Target, a jacalin-type lectin domain-containing protein from Centaurea solstitialis: MFQWQKDQFAASTLNRLTLQHYAYVIKLLNPSHIWATVEAATVEVGPLGCEDEGATLWKFQPEYLSKFTKIRIAAADSIDSITFTYEDVYGREQNSQTYGGNGGKNHTFELKEHDEVITKLTGTYDDTTQIRSLAFYTSKGRKHGEYGANGSTYMSLPVAKGKIIGFFGSNGDHLNTIGVIIEASPYDN

Starting design, a 63-residue minibinder: MRITFSSDKNPVEEVDVPLDDDEEDNIDEIPIKKSKDGNTLVVIIKLKNGKIKEIYYPKLKKL

The site is built mainly from target strands, covering Thr42 to Val45, Ser156 to Ala160 and Ile182, together with neighboring loops such as Ala36 to Ala41 and Ala184 to Asp188. The binder's first strand pairs with the target backbone at Thr42, Glu44 and Gly46. Its third strand lies against target Pro158, Ile182 and Ala184, and its fourth against target Val38 and Val43. All structures and effects on binding described here come from computation, not from measurement. Each variant is made from the best design so far, called the reference, and compared with it.

## Variant 1: position 41

Lysine in place of Leu41 is predicted to destabilize the complex severely. In the reference, this leucine in the binder's fourth strand rests on target Val38, Ala41 and Ala184. With lysine, no reliable binding arrangement emerges. The likely reason is that three nonpolar side chains offer nothing to compensate a charged amine for the water it would lose. The starting design remains the reference.

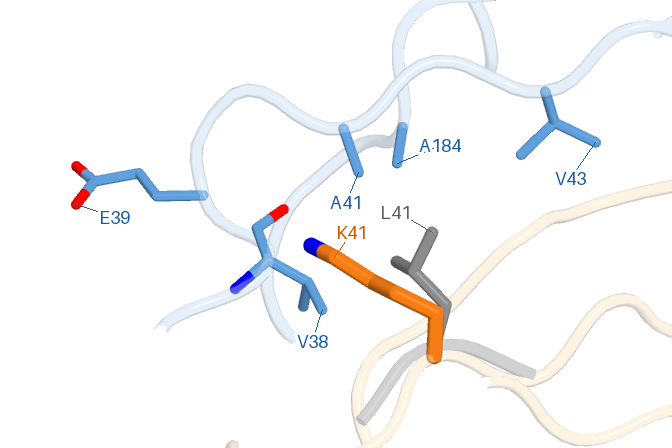
Lysine in place of Leu41, overlaid on the earlier design's pose near target Val38, Ala41 and Ala184, with the old side chain gray, the new one orange and target residues blue. Only one of the repeated predictions is pictured each time, with dashes for its possible hydrogen bonds; the text goes by what most predictions agree on, which may be fewer bonds.

## Variant 2: position 32

Valine in place of Ile32 is predicted to be highly beneficial. Both residues pack from the third strand against target Val43, Ile182 and Ala184, but valine is one carbon smaller. Isoleucine makes a hydrogen bond through its backbone to target Ser185, whereas valine pairs backbone to backbone with Ala160, Gly162 and Ser185. Nearby, binder Ile30 gains a backbone bond to target Ala160, and binder Pro31 settles on Ala160 and Lys161.

The smaller side chain probably lets the whole strand sit close enough to pair. That seems to outweigh two losses, the contacts of binder Ile3 with target Val45 and of binder Gly38 with target Val38. This variant becomes the reference.

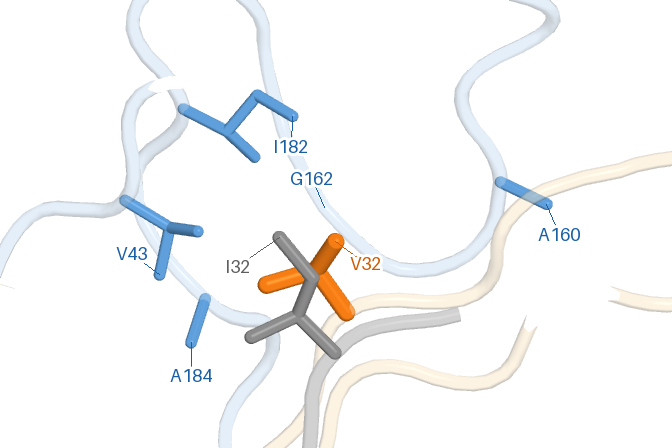
Valine in place of Ile32, with target Val43, Ala160, Gly162, Ile182 and Ala184.

## Variant 3: position 29

Aspartate in place of Glu29 is predicted to be harmful. The glutamate, on the third strand, leans on target Ala160. The shorter aspartate keeps that contact and adds a hydrogen bond to the Ala160 backbone. However, binder Ile30 and Val32 both lose their backbone bonds to Ala160, and Pro31 no longer packs on it, although Val32 picks up a bond to target Lys161. The aspartate may be competing with the binder's own main chain for the target's edge. Glu29 stays.

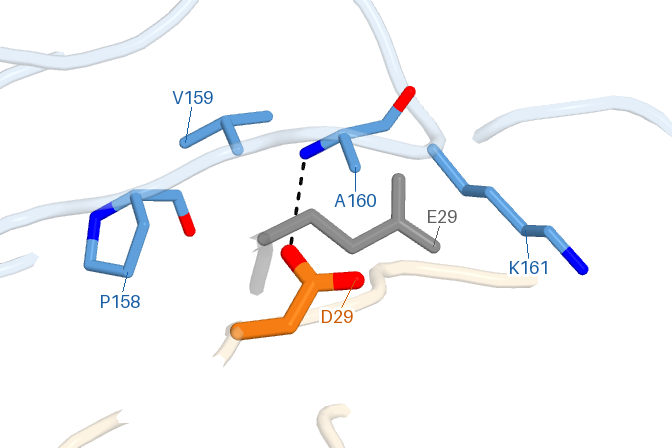
Aspartate in place of Glu29, beside target Pro158 to Lys161.

## Variant 4: position 25

Asparagine in place of Asp25 is predicted to be neutral. Either residue only grazes target Tyr154 from the binder's helix. Removing a charge at so peripheral a position apparently matters little, and the reference is unchanged.

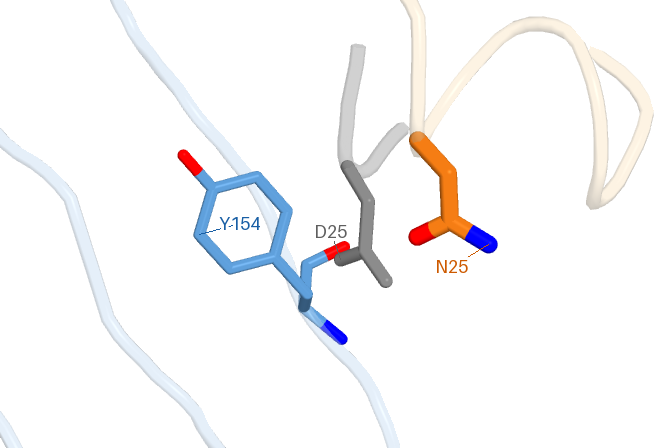
Asparagine in place of Asp25, near target Tyr154.

## Variant 5: positions 5 and 32

Histidine in place of Phe5, together with leucine in place of Val32, is predicted to be strongly deleterious. In the reference, both positions press on target Val43, from the first and third strands respectively. The variant has no dependable pose from which to read new contacts. Histidine is more polar than phenylalanine, and leucine is bulkier than valine, so either could upset this hydrophobic patch. Their effects cannot be separated, and neither is kept.

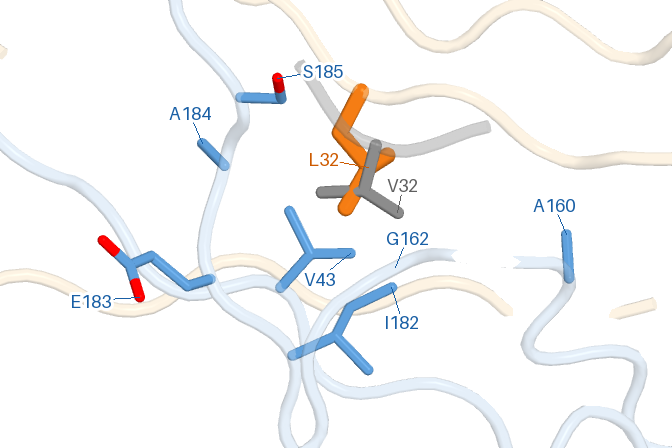
Leucine in place of Val32, with target Val43, Ala160, Gly162 and Ile182 to Ser185.

## Variant 6: position 36

Glutamine in place of Lys36 is predicted to be harmless. The reference lysine sits in a loop and has no lasting contact with the target. Glutamine lies against target Tyr187, while binder Lys9 loses touch with target Ala36. These small changes at the rim bring no net gain, so Lys36 remains.

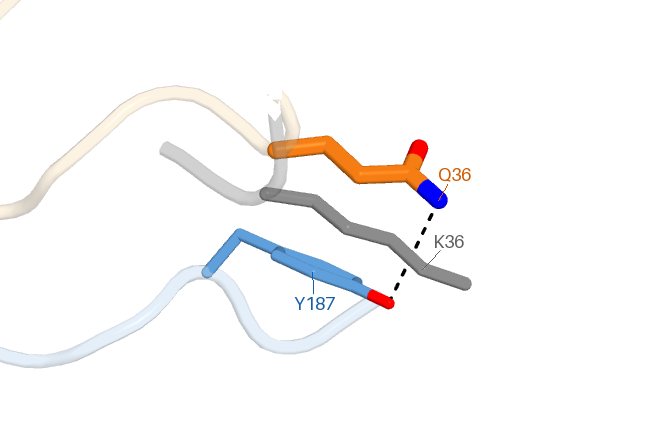
Glutamine in place of Lys36, next to target Tyr187.

## Variant 7: positions 7 and 10

The prediction is neutral for proline in place of Ser7 combined with lysine in place of Asn10. Both lie in the loop after the binder's first strand. Ser7 packs on target Ala41, whereas proline merely brushes Val38, Ala40 and Ala41. Asn10 hydrogen-bonds to the backbone of target Thr37, and lysine finds no regular partner. Elsewhere, binder Lys33 gains a contact with target Ser185, and Lys9 leaves target Ala36. This loop appears to contribute little, and the reference stands.

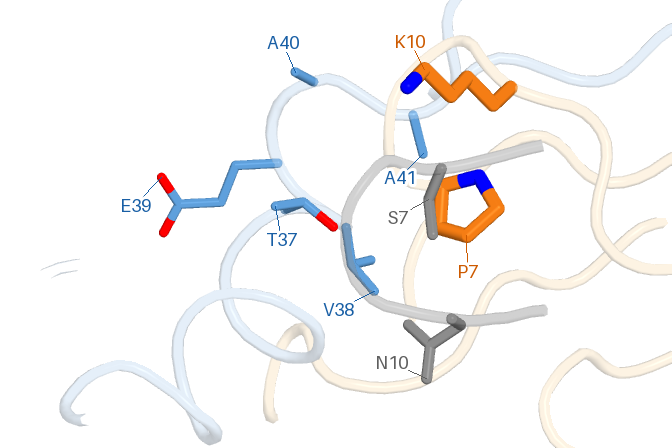
Proline in place of Ser7 and lysine in place of Asn10, along target Thr37 to Ala41.

## Variant 8: position 31

Aspartate in place of Pro31 is predicted to leave the stability of the complex unchanged. Proline covers target Ala160 and Lys161, while aspartate packs on Lys161 and hydrogen-bonds to its backbone. Binder Val32 trades its bonds to target Ala160 and Gly162 for one to Lys161, and binder Lys33 and Lys36 gain contacts with target Lys161 and Tyr187 respectively.

Unlike in variant 3, binder Ile30 keeps its bond to target Ala160, which may explain why this rearrangement is tolerated. The mutation is not adopted.

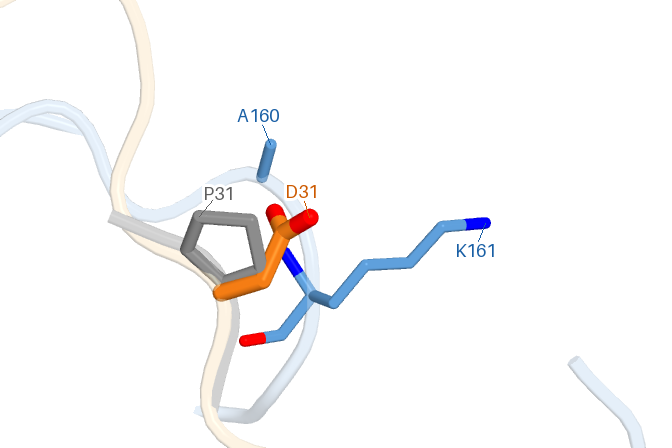
Aspartate in place of Pro31, with the old binder overlaid on the new pose beside target Ala160 and Lys161.

## Variant 9: positions 2 and 30

Leucine in place of Arg2, with valine in place of Ile30, is predicted to destabilize the complex greatly. Leucine preserves the first strand's backbone bond to target Gly46 but cannot form arginine's salt bridge with Glu51. Ile30 packs on target Leu157 and Pro158 and pairs with the backbone of Pro158 and Ala160. Valine retains only the packing on Pro158.

The binder also shifts, losing contacts with target Ala36, Thr37 and Gly162 and gaining others with Tyr187 and Asn189. A side chain too short to reach target Leu157 may loosen the third strand, though this pair alone cannot assign the cause. Both mutations are dropped.

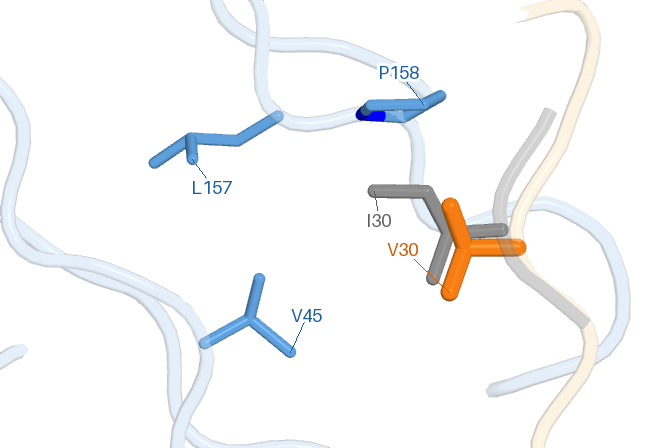
Valine in place of Ile30, with target Val45, Leu157 and Pro158.

## Variant 10: position 2

Methionine in place of Arg2 is predicted to be harmless. Again the salt bridge with target Glu51 disappears while the backbone bond to Gly46 survives. Salt bridges exposed to water often contribute little, and this one seems dispensable. By inference, the valine at position 30 is the likelier source of trouble in variant 9. The reference keeps Arg2.

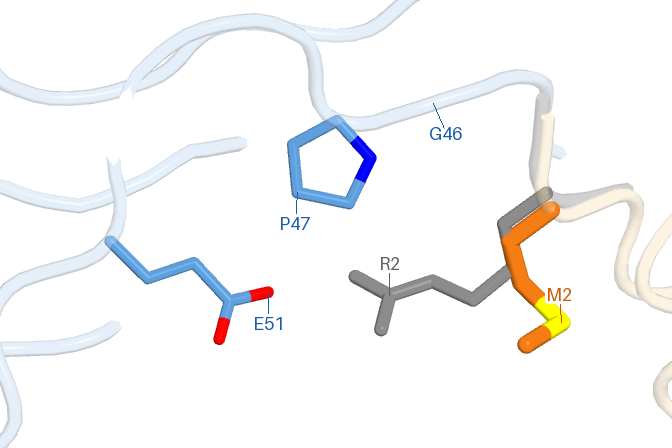
Methionine in place of Arg2, near target Gly46, Pro47 and Glu51.

## Variant 11: positions 33 and 34

Isoleucines in place of both Lys33 and Lys34 are predicted to be neutral. On the third strand, position 33 gives up a salt bridge with target Asp188 and packs on Lys161 instead. Position 34 keeps its contacts with target Ala184 and Ser185, adding packing on Val38 and a backbone bond to Tyr187. Binder Lys36 reaches target Tyr187, but Val32 loses its bond to target Gly162. Gains and losses may simply cancel, and the pair is not carried forward.

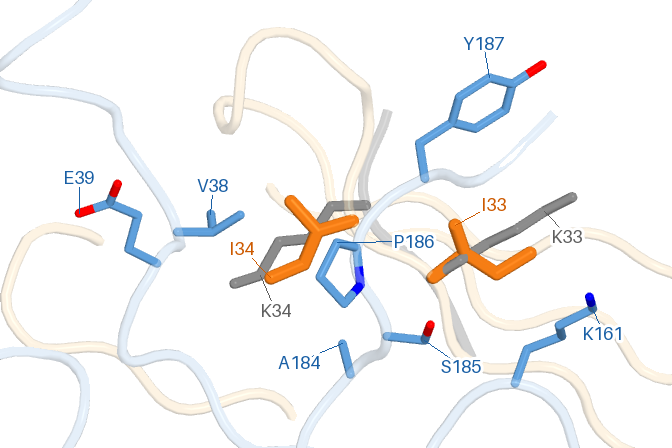
Isoleucines in place of Lys33 and Lys34, with target Val38, Glu39, Lys161 and Ala184 to Tyr187.

## Variant 12: positions 32 and 36

Leucine in place of Val32, paired with aspartate in place of Lys36, is predicted to be very harmful. Position 36 has no consistent target contact before or after. Leucine still packs on target Val43, Ile182 and Ala184, but loses valine's backbone bonds to Ala160, Gly162 and Ser185. Binder Ile30 also loses its bond to target Ala160 and Pro31 its packing there, while Ile3 returns to target Val45.

This looks much like variant 2 in reverse, suggesting that the larger side chain props the strand away from the target. A contribution from the aspartate cannot be excluded. Neither mutation is retained.

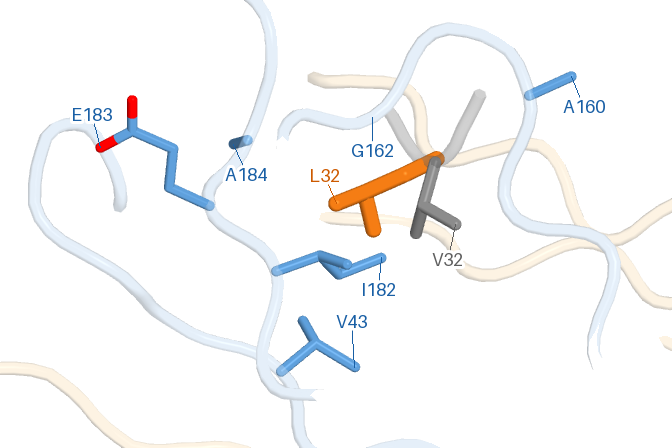
Leucine in place of Val32, with target Val43, Ala160, Gly162 and Ile182 to Ala184.

## Variant 13: positions 24 and 31

With leucine in place of Glu24 and glutamate in place of Pro31, the predicted effect is neutral. Glu24, in the helix, skims target Tyr154, Met155 and Ser156, and leucine extends this to equally faint contacts with Leu48 and Tyr125. Glutamate at position 31 packs on target Lys161 but no longer on Ala160.

Binder Val32 loses its bonds to target Ala160 and Gly162, while Ile30 gains one to target Lys161. Binder Met1 and Asp25 gain packing on target Leu48 and Tyr154 respectively. As in variant 8, an acidic residue at position 31 seems to redistribute contacts without improving them. The reference holds.

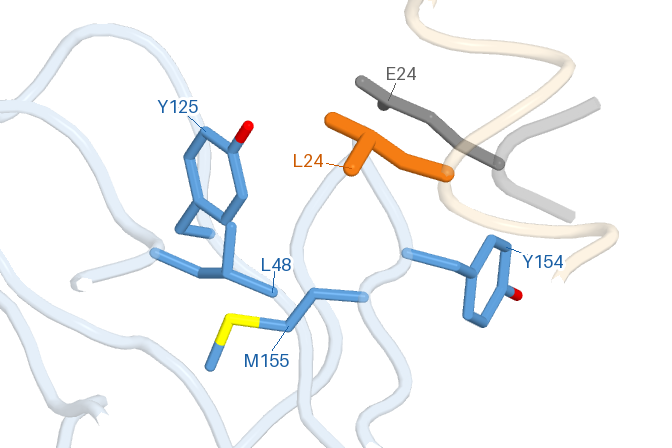
Leucine in place of Glu24, near target Leu48, Tyr125, Tyr154 and Met155.

## Variant 14: positions 36 and 43

Tyrosine in place of Lys36 and tryptophan in place of binder Val43 are together predicted to be severely deleterious. Binder Val43, on the fourth strand, normally packs against the target's own Val43, whereas Lys36 has no fixed partner. The variant yields no credible docked structure. Crowding by the large indole ring is the more plausible explanation, since position 36 accepts glutamine, but neither mutation is tested alone. Both are discarded.

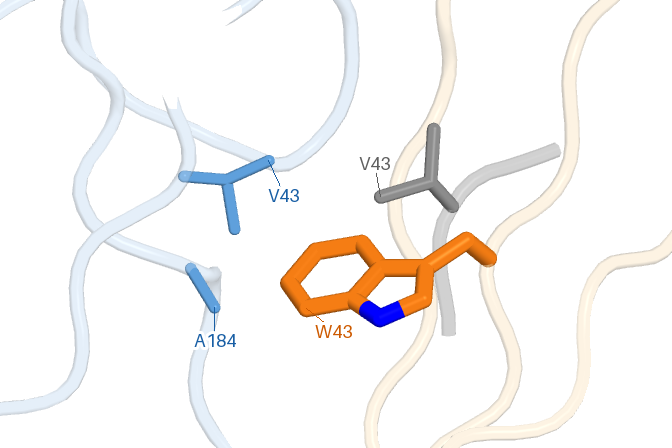
Tryptophan in place of binder Val43, overlaid on the earlier design's pose near target Val43 and Ala184.

## Variant 15: positions 2 and 33

Valine in place of Arg2, alongside arginine in place of Lys33, is predicted to be harmless. Valine keeps the backbone bond to target Gly46, and the new arginine packs on target Ser185. The salt bridges to target Glu51 and Asp188 both vanish, which suggests that neither is essential. At the rim, binder Lys36 gains target Tyr187 and Lys9 loses target Ala36. The reference does not change.

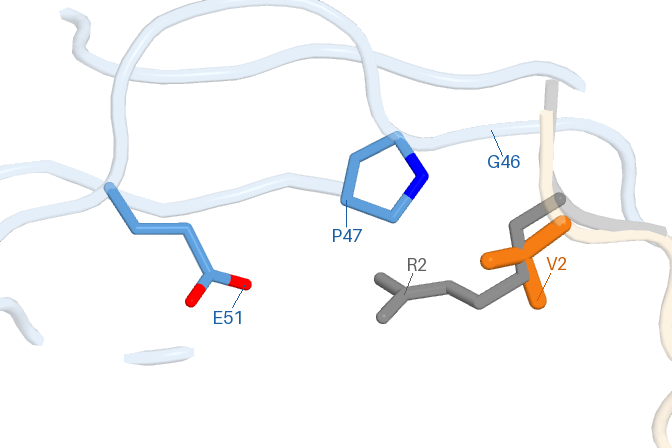
Valine in place of Arg2, near target Gly46, Pro47 and Glu51.

## Variant 16: positions 28 and 38

Glutamate in place of Asp28, with arginine in place of Gly38, is predicted neither to stabilize nor to destabilize the complex. Either acid at position 28 makes only glancing contact with target Pro158. In a binder loop, Gly38 lightly touches target Thr37 and Val38, and arginine forms a backbone bond with Val38. Binder Lys9 again parts from target Ala36. There appears to be room for longer side chains here but no reward, so neither is adopted.

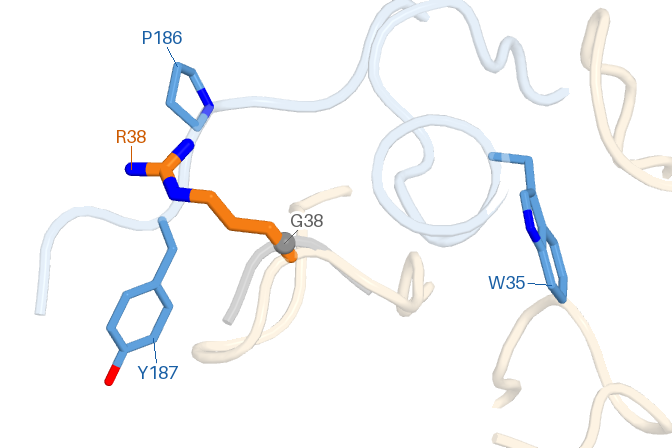
Arginine in place of Gly38, with target Trp35, Pro186 and Tyr187.

## Variant 17: positions 32 and 33

Leucine in place of Val32 plus threonine in place of Lys33 is predicted to destabilize the complex sharply. Leucine keeps the hydrophobic packing and the bond to target Ala160, but not the bonds to Gly162 and Ser185. Threonine loses the salt bridge with target Asp188 and hardly reaches that residue or Lys161. Binder Arg2 and Lys9 lose contacts with target Glu51 and Ala36, while Gly38 regains its bond to target Val38.

Leucine at position 32 now accompanies large predicted losses with three different partners. It is the probable common cause, although it is never tested alone. The reference stays as it is.

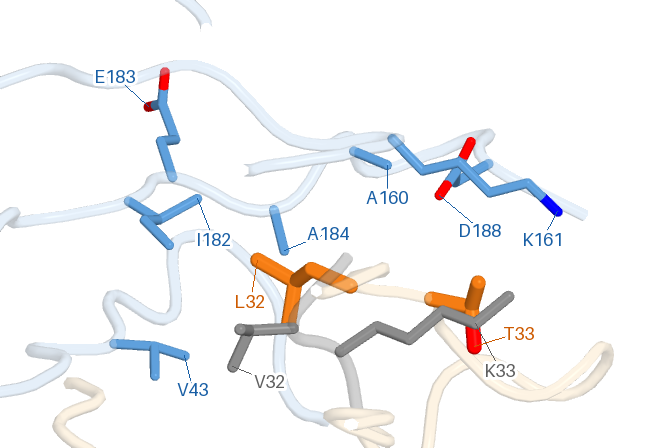
Leucine in place of Val32 and threonine in place of Lys33, with target Val43, Ala160, Lys161, Ile182 to Ala184 and Asp188.

## Variant 18: positions 21 and 33

Lysine in place of Asp21, together with methionine in place of Lys33, is predicted to be helpful. Asp21, in the helix, has no persistent target contact, and lysine just reaches target Thr153. Methionine exchanges the salt bridge with target Asp188 for packing on Lys161. Binder Lys36 gains target Tyr187, and Lys9 loses target Ala36.

Methionine may suit the hydrocarbon stem of target Lys161 while removing a like charge nearby. Yet isoleucine packs on the same residue in variant 11 with no net benefit, so the contacts do not fully explain the gain, and neither mutation can take sole credit. Both are kept in the new reference.

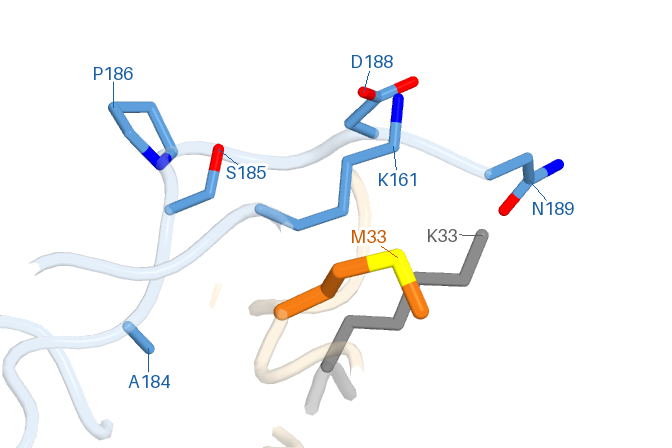
Methionine in place of Lys33, with target Lys161, Ala184 to Pro186, Asp188 and Asn189.

## The resulting design

Variant 18 is the best design overall: MRITFSSDKNPVEEVDVPLDKDEEDNIDEIPVMKSKDGNTLVVIIKLKNGKIKEIYYPKLKKL

It carries lysine in place of Asp21, valine in place of Ile32 and methionine in place of Lys33. It is predicted to bind far better than the starting design, and its interface is modelled with confidence.

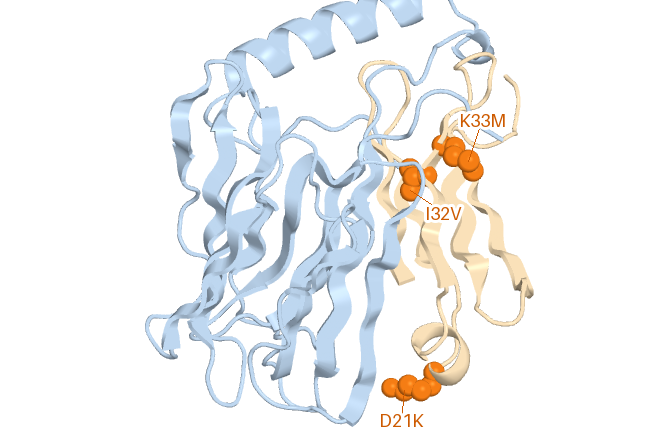
The whole final complex, with the target pale blue, the binder pale orange and the side chains that differ from the start as orange spheres.

## What this target wants

The predictions favor a binder that pairs with two stretches of target backbone: Thr42 to Gly46 through its first strand, and Pro158 to Ala160 through its third, which also bonds to target Ser185. Position 32 is the clearest determinant. Valine there covers target Val43, Ile182 and Ala184 while apparently letting the backbones meet, and is favored over isoleucine and probably leucine.

Around it, the predictions favor leucine at binder position 41, against target Val38, and glutamate over aspartate at position 29. Paired mutations suggest, less directly, keeping binder Phe5 and Val43 against target Val43, and binder Ile30 against target Leu157 and Pro158. Lys21 and Met33 are favored as a pair. Binder positions 2, 25, 31 and 36 accept substitutions, and the salt bridges to target Glu51 and Asp188 appear optional. The changes to avoid are those that put charge or extra bulk into the hydrophobic center, or that pull the third strand away from the target backbone.